# Designing a minibinder for the molybdopterin synthase sulfur carrier subunit

The target is the molybdopterin synthase sulfur carrier subunit from a Rhodospirillaceae bacterium.

Target sequence: MIKPKVRVVLANSLSRQYTGGKTDFEIEATRVRDILKALQGMFPGIREHLEEETAVSIDGMIYDDAYLQEVTASAEVFFIPKLDAG

Starting minibinder: SALARAERRLRRAGRNFDKFAAGSDRMSPETRRKIHLQYMEKFDEILREGGVDTSEILFSEEEIAALADDPEALARALREHRRKARALVRAAQ

In silico complex, binder last:
């Protein structure tokens, strides 16, 4: 299976804490789980924060539990603060 | 009370929106529009569950779409919306 390269963007606060300021990544993935594995490999500790405090936007559609959600080539994937405040 | 819970949820959701908005200039206008609409829907849901009528302060989809190409203007408009929402909550208390 060919894994497309997917644009992944982190919030500014996550980038300051984990990546030294880098916010945009191009990651080979077919599902969000691939993205989480790649980011954890590059920045130890980031996966737990992403899973607990963020939701995933895939081309503007927001998923609170996106682990198995498929991604496609040229998708815009953003890790954003969860919408549910309660 | 339902109103007190709604106030707490609104403040927390508002802080989360501010974190999102700070990075929204890197999004395509379509993605930005869709995410903003979903935040607006969440704010409206929180307020309705607390018994607050938001009909006079809602932004239409057309208004958000018109602002989606200017992330600074969109952020300002949504901050104003939050200010108005907080005023409605205070008036209901």
């Amino acid at each position: 299976m060919i894994k497309p390269k997917v644009r992944v963007v982190l919030a500014n606060s996550l980038s300051r804490q984990y990546t030294g300021g880098k916010t945009d990544f191009e990651i080979e993935a077919t599902r969000v789980r691939d993205i989480l594995k790649a980011l954890q490999g590059m920045f130890p500790g980031i996966r737990e924060h992403l899973e607990e405090e963020t939701a995933v936007s895939i081309d503007g559609m927001i998923y609170d539990d996106a682990y198995l959600q498929e991604v496609t080539a040229s998708a815009e994937v953003f890790f954003i603060p969860k919408l549910d405040a309660g | 009370s339902a109103l007190a819970r709604a106030e707490r949820r609104l403040r927390r959701a508002g802080r989360n929106f501010d974190k999102f908005a700070a990075g929204s200039d890197r999004m395509s206008p379509e993605t930005r529009r869709k995410i903003h609409l979903q935040y607006m829907e969440k704010f409206d849901e929180i307020l309705r569950e607390g018994g607050v009528d938001t009909s006079e302060i809602l932004f239409s989809e057309e208004e958000i779409a018109a602002l989606a190409d200017d992330p600074e203007a969109l952020a300002r408009a949504l901050r104003e919306h939050r200010r108005k929402a907080r005023a409605l909550v205070r008036a209901a208390q």

Every structure here is computed, and every outcome rests on prediction, not on measured affinity.

## R9E/Q38L

Problem: How does the starting binder fare with R9E in its first helix and Q38L in its second?

Solution: The mutant comes out far behind in the prediction and cannot be placed reliably on the target. R9 originally rests against target G86, while Q38 touches target I62 and hydrogen-bonds to the backbone of G60 and I62. Leucine cannot make those bonds, though the charge reversal at 9 may also matter. The starting design remains the current lead.

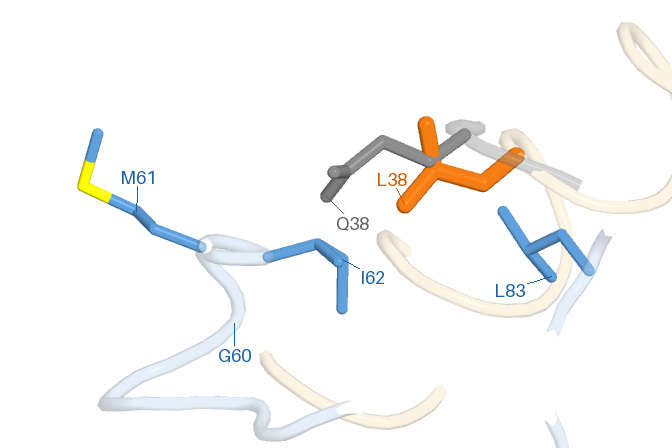
Q38L near target G60, M61, I62 and L83, with the old side chain gray, the new one orange and target residues blue. These views use one predicted model apiece and draw its polar contacts as dashes; some don't hold up in repeat predictions, and the text doesn't count them.

## G23I/R26K

Problem: What happens with G23I in helix 1 and R26K in the following loop?

Solution: Computed binding goes up, and this mutant becomes the current lead. G23 only grazes target N12, whereas isoleucine offers a nonpolar side chain to target A11. K26 preserves arginine's salt bridge to target D24 and backbone hydrogen bond to R7. It gives up the bond to target N12 but bonds to T23 and lies against F78. Added nonpolar contact from either swap could explain the gain.

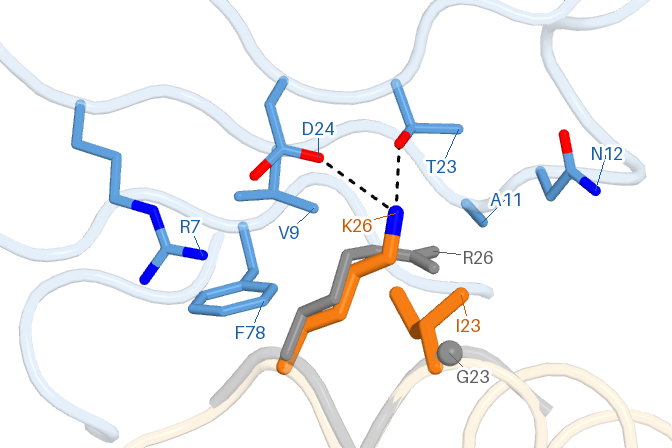
G23I/R26K near target R7, A11, N12, T23, D24 and F78.

## K34Y/Y39E

Problem: How does the current lead respond to K34Y/Y39E, both in helix 2?

Solution: The pair is predicted to be neutral and is not kept. Y34 touches target G60 as lysine does. E39 loses tyrosine's hydrogen bond to the target P81 backbone and its contact with L83. Binder N16 shifts from target P81 and K82 to L83, and binder R15 gains a salt bridge to target D84, which may offset the losses.

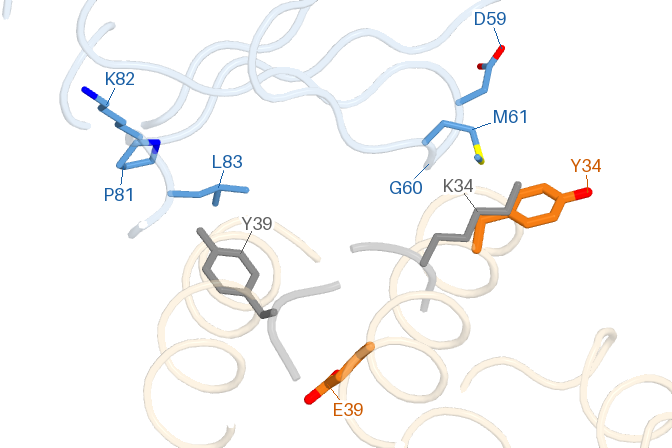
K34Y/Y39E near target G60, P81, K82 and L83.

## S28Y/T31Q

Problem: What follows from S28Y in the loop and T31Q in helix 2?

Solution: The mutant ranks far lower, with no dependable bound model. In the current lead, S28 and T31 both hydrogen-bond to target E76. Their short hydroxyl-bearing side chains suit a nearby carboxylate, and larger replacements may be unable to reproduce that geometry.

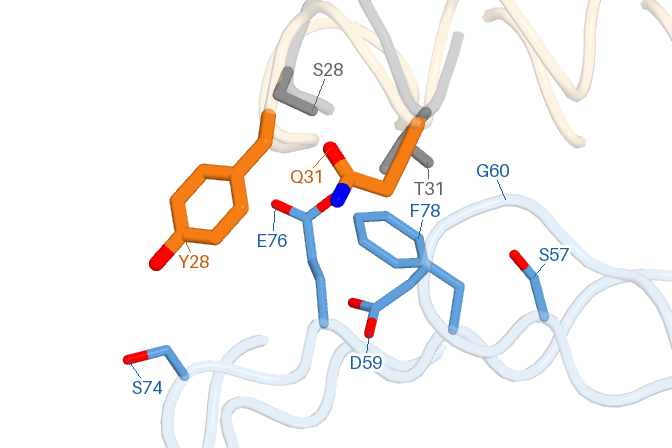
S28Y/T31Q near target G60, E76 and F78.

## M27Q/T31S

Problem: How do M27Q in the loop and T31S in helix 2 affect the prediction?

Solution: Computed binding goes down. Q27 still meets target F78, though it is more polar than methionine. S31 keeps the bond to target E76 but, lacking threonine's methyl group, no longer touches G60. Binder I35 also leaves target S57, while F20 gains target I80. Poorer nonpolar packing is a plausible cause.

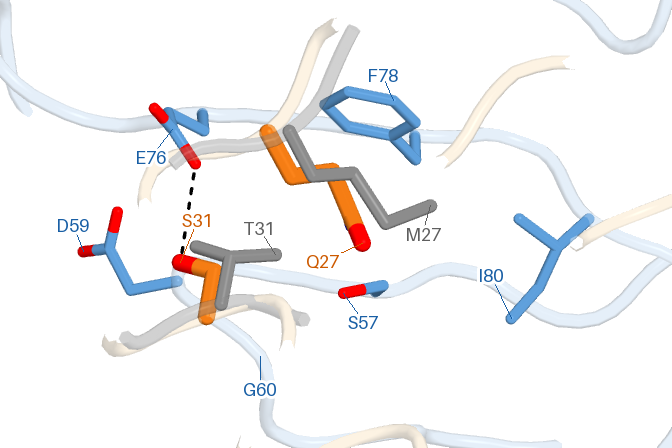
M27Q/T31S near target S57, G60, E76 and F78.

## Q38E/Y39W

Problem: Where does Q38E/Y39W, at adjacent helix 2 positions, rank?

Solution: It ranks lower than the current lead. E38 still touches target I62 and W39 still touches target L83, but the hydrogen bonds to the target backbone at G60, I62 and P81 disappear. Glutamate lacks glutamine's amide donor and tryptophan lacks tyrosine's hydroxyl, so preserving bulk appears insufficient.

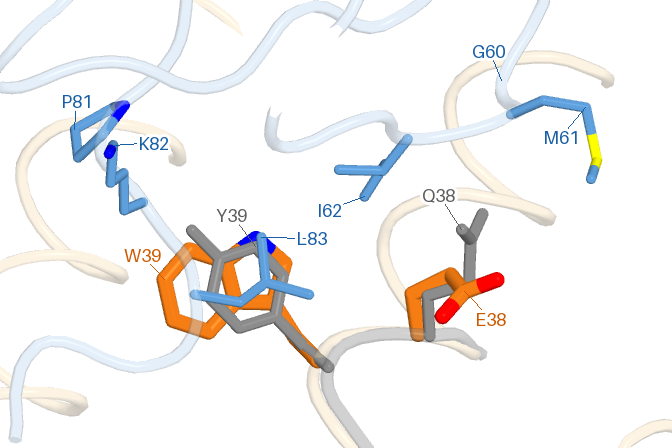
Q38E/Y39W near target G60, I62, P81 and L83.

## M27P/R86E

Problem: What is the effect of M27P in the loop together with R86E in helix 4?

Solution: The pair is predicted to be beneficial, and both swaps enter the current lead. P27 takes over methionine's contact with target F78, while binder F20 gains target I80 and T31 gains target D59. Proline may stiffen the loop in a useful shape. Binder position 86 has no stable target contact either way, but an indirect contribution cannot be excluded.

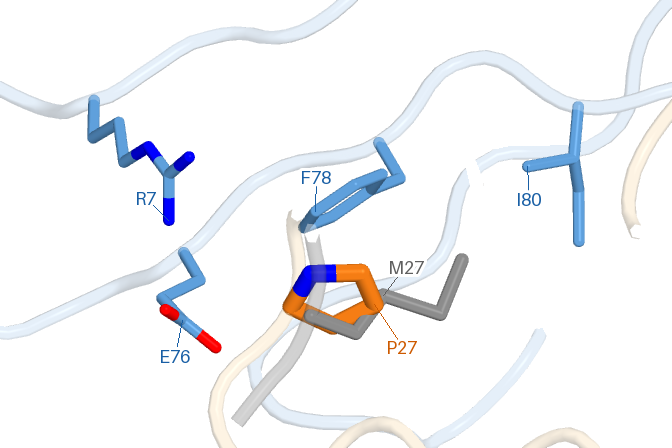
M27P near target R7, E76, F78 and I80.

## S28F/Y39N

Problem: How does the binder fare with S28F in the loop and Y39N in helix 2?

Solution: It is a much poorer predicted binder, and its placement is uncertain. Phenylalanine has no hydroxyl to offer target E76, and asparagine probably falls short of tyrosine's partners, target P81 and L83. Since the earlier loss of Y39 was tolerated, suspicion leans toward position 28, without isolating it.

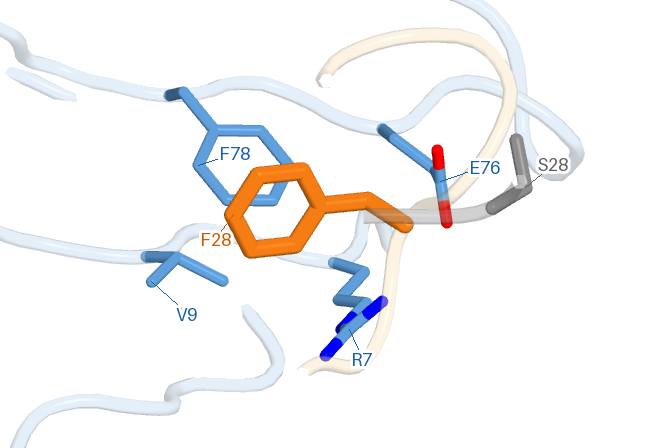
S28F laid onto the earlier design's pose, near target R7, V9, E76 and F78.

## K34H/Q38K

Problem: What do K34H and Q38K, a turn apart on helix 2, do to the prediction?

Solution: Computed binding drops sharply, and no convincing complex emerges. K34 rests on target G60 in the current lead, a contact that tyrosine can also make. Q38 may be the more demanding position, because lysine cannot copy an amide's ability to both donate and accept hydrogen bonds along the target backbone at G60 and I62.

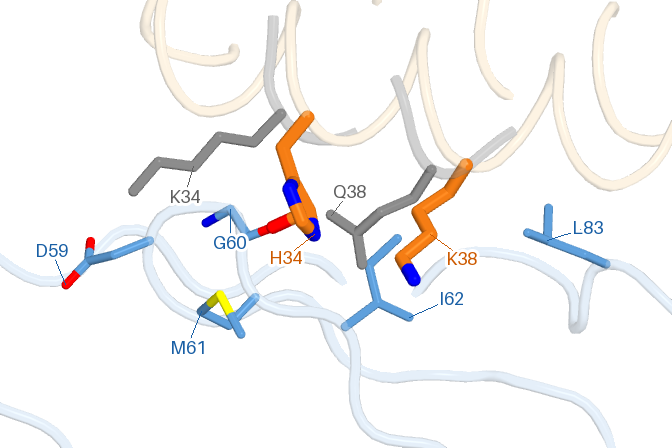
K34H/Q38K near target G60, M61 and I62.

## K26H/I46V

Problem: How does K26H in the loop, joined by I46V in helix 2, compare with the current lead?

Solution: It comes out far behind in the prediction. H26 keeps the backbone bond to target R7 and the contact with V9, but leaves F78 and trades the D24 salt bridge for a hydrogen bond. Shorter and usually uncharged, histidine seems a poor stand-in for lysine. V46 also loses isoleucine's marginal contact with target D84.

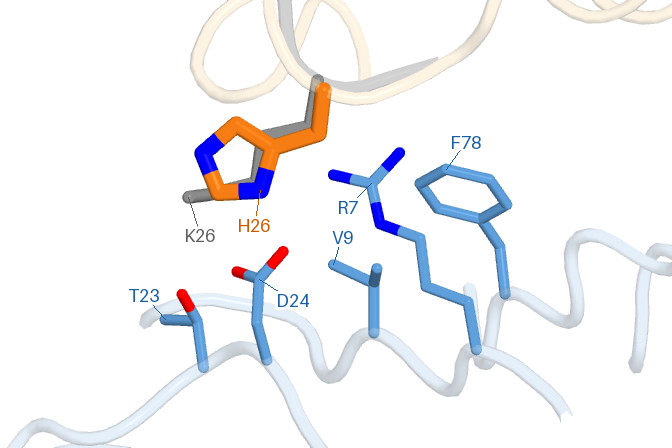
K26H near target R7, V9, D24 and F78.

## R9F/K42Q

Problem: What results from R9F in helix 1 and K42Q in helix 2?

Solution: The pair is predicted to be strongly deleterious, leaving the binding arrangement unresolved. In the current lead, R9 forms a salt bridge with target D84, and K42 lies against target L83 and D84. Both swaps remove positive charge near the same aspartate, which may loosen the hold on the target's tail.

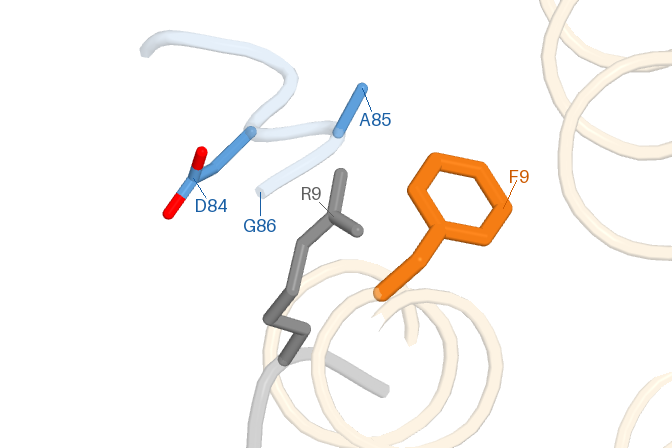
R9F near target D84, A85 and G86.

## I35V/Y39N

Problem: How does the prediction respond to I35V/Y39N in helix 2?

Solution: The mutant ranks far lower and has no trustworthy docked position. I35 ordinarily fits against target S57, G60 and I62, and Y39 reaches target P81 and L83. Shortening both side chains could leave gaps along the helix face, although their separate effects are unknown.

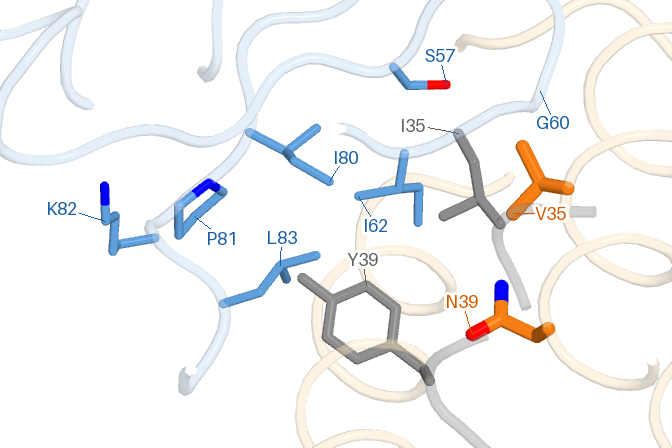
I35V/Y39N near target S57, G60, I62, P81 and L83.

## I23L/K26L

Problem: What happens when leucine replaces both I23 in helix 1 and K26 in the loop?

Solution: Computed binding falls steeply. L23 keeps the current lead's contact with target F78 and adds A11, and binder A22 and S24 gain hydrogen bonds to target N12. L26, however, only brushes target R7 and F78, with no salt bridge to D24. Losing lysine's interactions probably outweighs the additions.

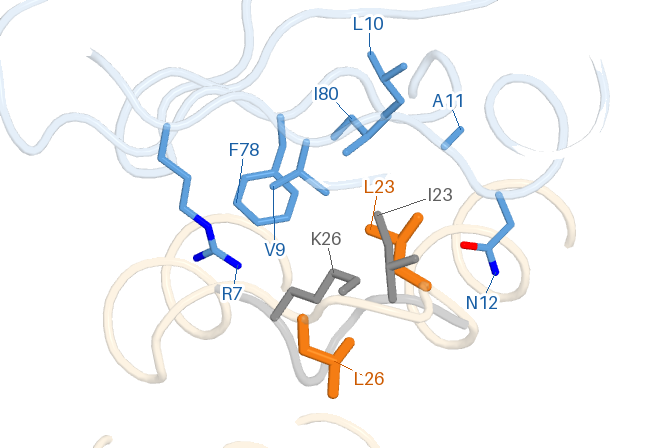
I23L/K26L near target R7, V9, A11, N12 and F78.

## N16V/K26H

Problem: Where does the binder rank with N16V in helix 1 and K26H in the loop?

Solution: It ranks far below the current lead. V16 touches target P81, K82 and L83 but cannot make asparagine's hydrogen bond to the K82 backbone. H26 retains only its contact with target V9, and binder Y39 loses its bond to target P81. Nonpolar contact apparently does not compensate for these polar losses.

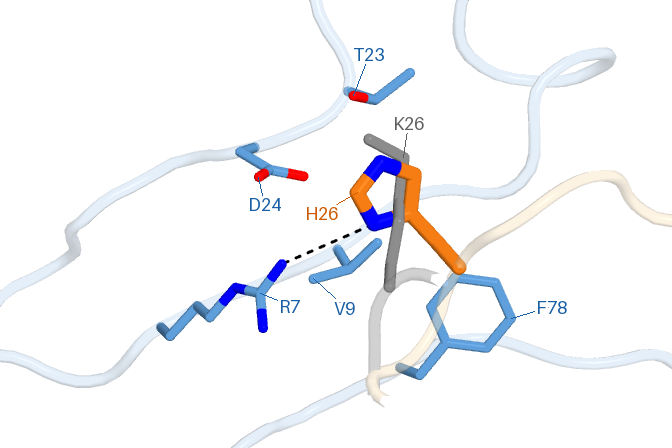
K26H near target R7, V9, D24 and F78.

## A13D/K42L

Problem: What comes of A13D in helix 1 combined with K42L in helix 2?

Solution: The result is a far poorer predicted binder that the model cannot position with confidence. Binder A13 sits at the edge of target L83, and K42 meets target L83 and D84. Adding an acid while removing a base plausibly mismatches this greasy, acidic stretch.

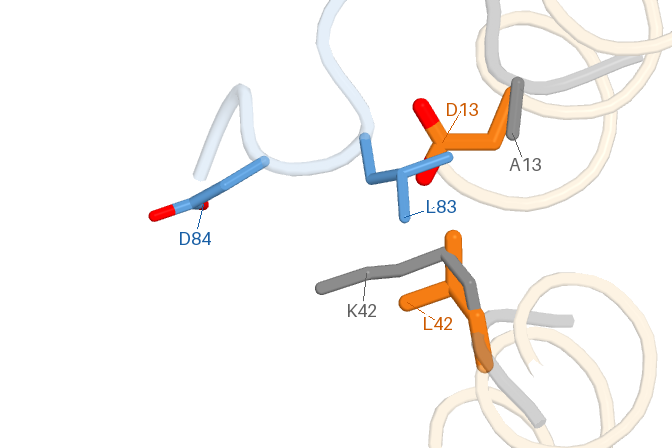
A13D/K42L near target L83 and D84.

## R9Y/I35L

Problem: How does the current lead take R9Y in helix 1 and I35L in helix 2?

Solution: Computed binding goes down a long way. Y9 loses the salt bridge to target D84 and merely skims G86. L35 keeps target G60 and I62 but misses S57, suggesting that side-chain branching matters. Binder K26 also loses its salt bridge to target D24, and Y39 its bond to target P81, so the disturbance spreads across the interface.

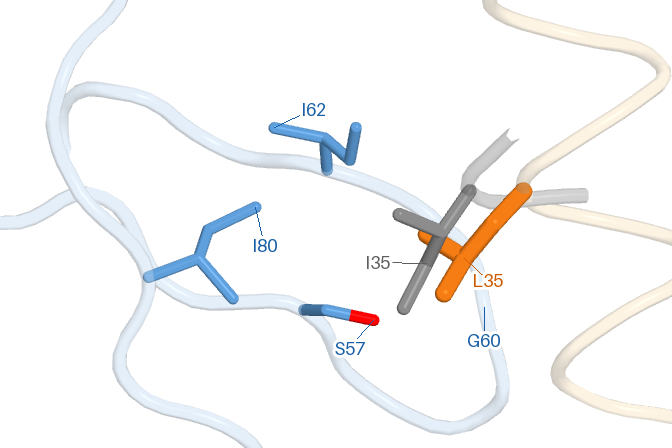
I35L near target S57, G60, I62 and I80.

## A13I/K26E

Problem: What is predicted for A13I in helix 1 with K26E in the loop?

Solution: The mutant comes out far behind. I13 makes fuller contact with target L83, although binder K42 loses that partner. E26 forfeits the salt bridge to target D24 and hardly reaches R7 or F78. Putting a negative charge near an aspartate is the likelier liability, in keeping with the other lysine replacements here.

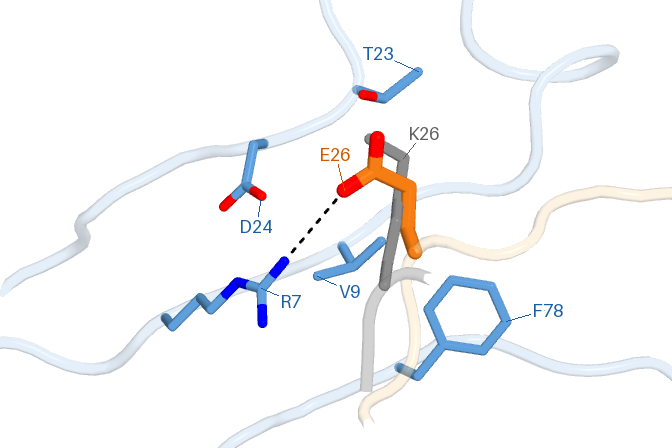
K26E near target R7, V9, D24 and F78.

## K19E/L58P

Problem: How does the binder fare with K19E in helix 1 and L58P in a later loop?

Solution: It is a better predicted binder and becomes the current lead. K19 touches only target P81. E19 keeps that contact, reaches target N12 and S13, and hydrogen-bonds to both the side chain and backbone of S13, donors well suited to a carboxylate. Position 58 stays clear of the target, so E19 is the more evident explanation, though the swaps are not tested separately.

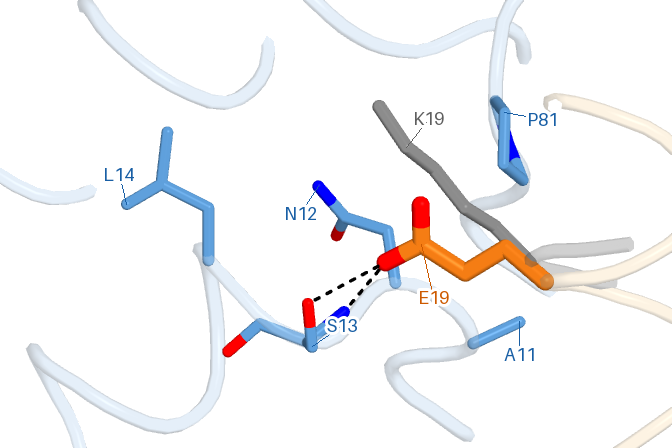
K19E near target A11, N12, S13 and P81.

## K26N/P27M

Problem: What does K26N/P27M, at neighboring loop positions, do to the current lead?

Solution: The pair is predicted to be strongly deleterious. N26 keeps the backbone bond to target R7 but loses D24 and F78, while M27 still touches F78. Binder F20 leaves target I80 and Y39 loses its bond to target P81, despite a new salt bridge from K42 to target D84. Lost charge and a looser loop may both contribute.

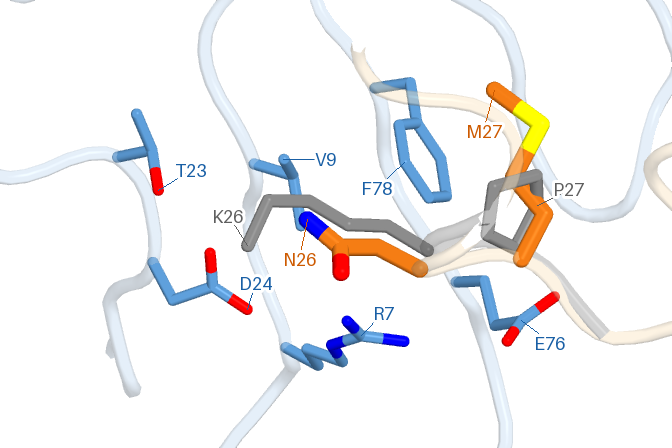
K26N/P27M near target R7, D24, E76 and F78.

## The final design

The best design carries K19E/G23I/R26K/M27P/L58P/R86E. It ranks far higher than the start, and its interface is predicted with confidence.

Final sequence: SALARAERRLRRAGRNFDEFAAISDKPSPETRRKIHLQYMEKFDEILREGGVDTSEIPFSEEEIAALADDPEALARALREHRRKAEALVRAAQ

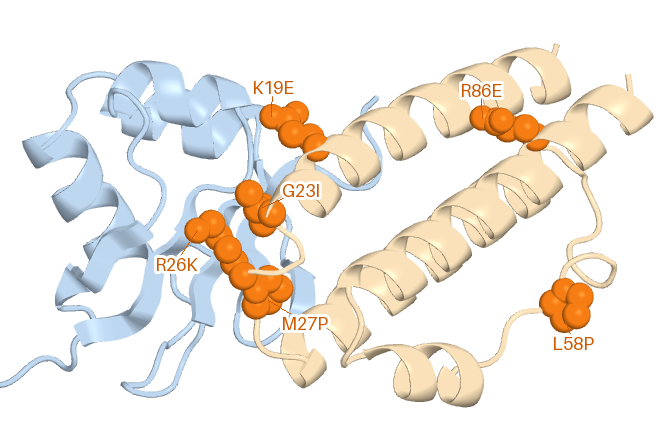
The final complex, with the target pale blue, the binder pale orange and side chains that differ from the start as orange spheres.

## What the predictions favor

Because all swaps come in pairs, these preferences are inferences. The clearest is a long, positive side chain at binder position 26, pairing with target D24. Every mutant with histidine, leucine, glutamate or asparagine there ranks far lower.

Nearby, the predictions favor nonpolar binder residues F20, I23 and P27 over target I80, A11 and F78. Small hydroxyl-bearing residues, S28 and T31, suit target E76, and aromatics at 28 are best avoided.

Along helix 2, isoleucine at 35 fits target S57, G60 and I62, while glutamine at 38 bonds to the target backbone. Even similar replacements accompany lower rankings. Y39 serves target P81 and L83, though its loss is tolerated in one mutant.

On helix 1, the favored polar residues are N16 for the target K82 backbone and E19 for target S13. Finally, the predictions favor keeping binder R9 and K42 positive near target D84, since every mutant that removes either charge comes out far behind.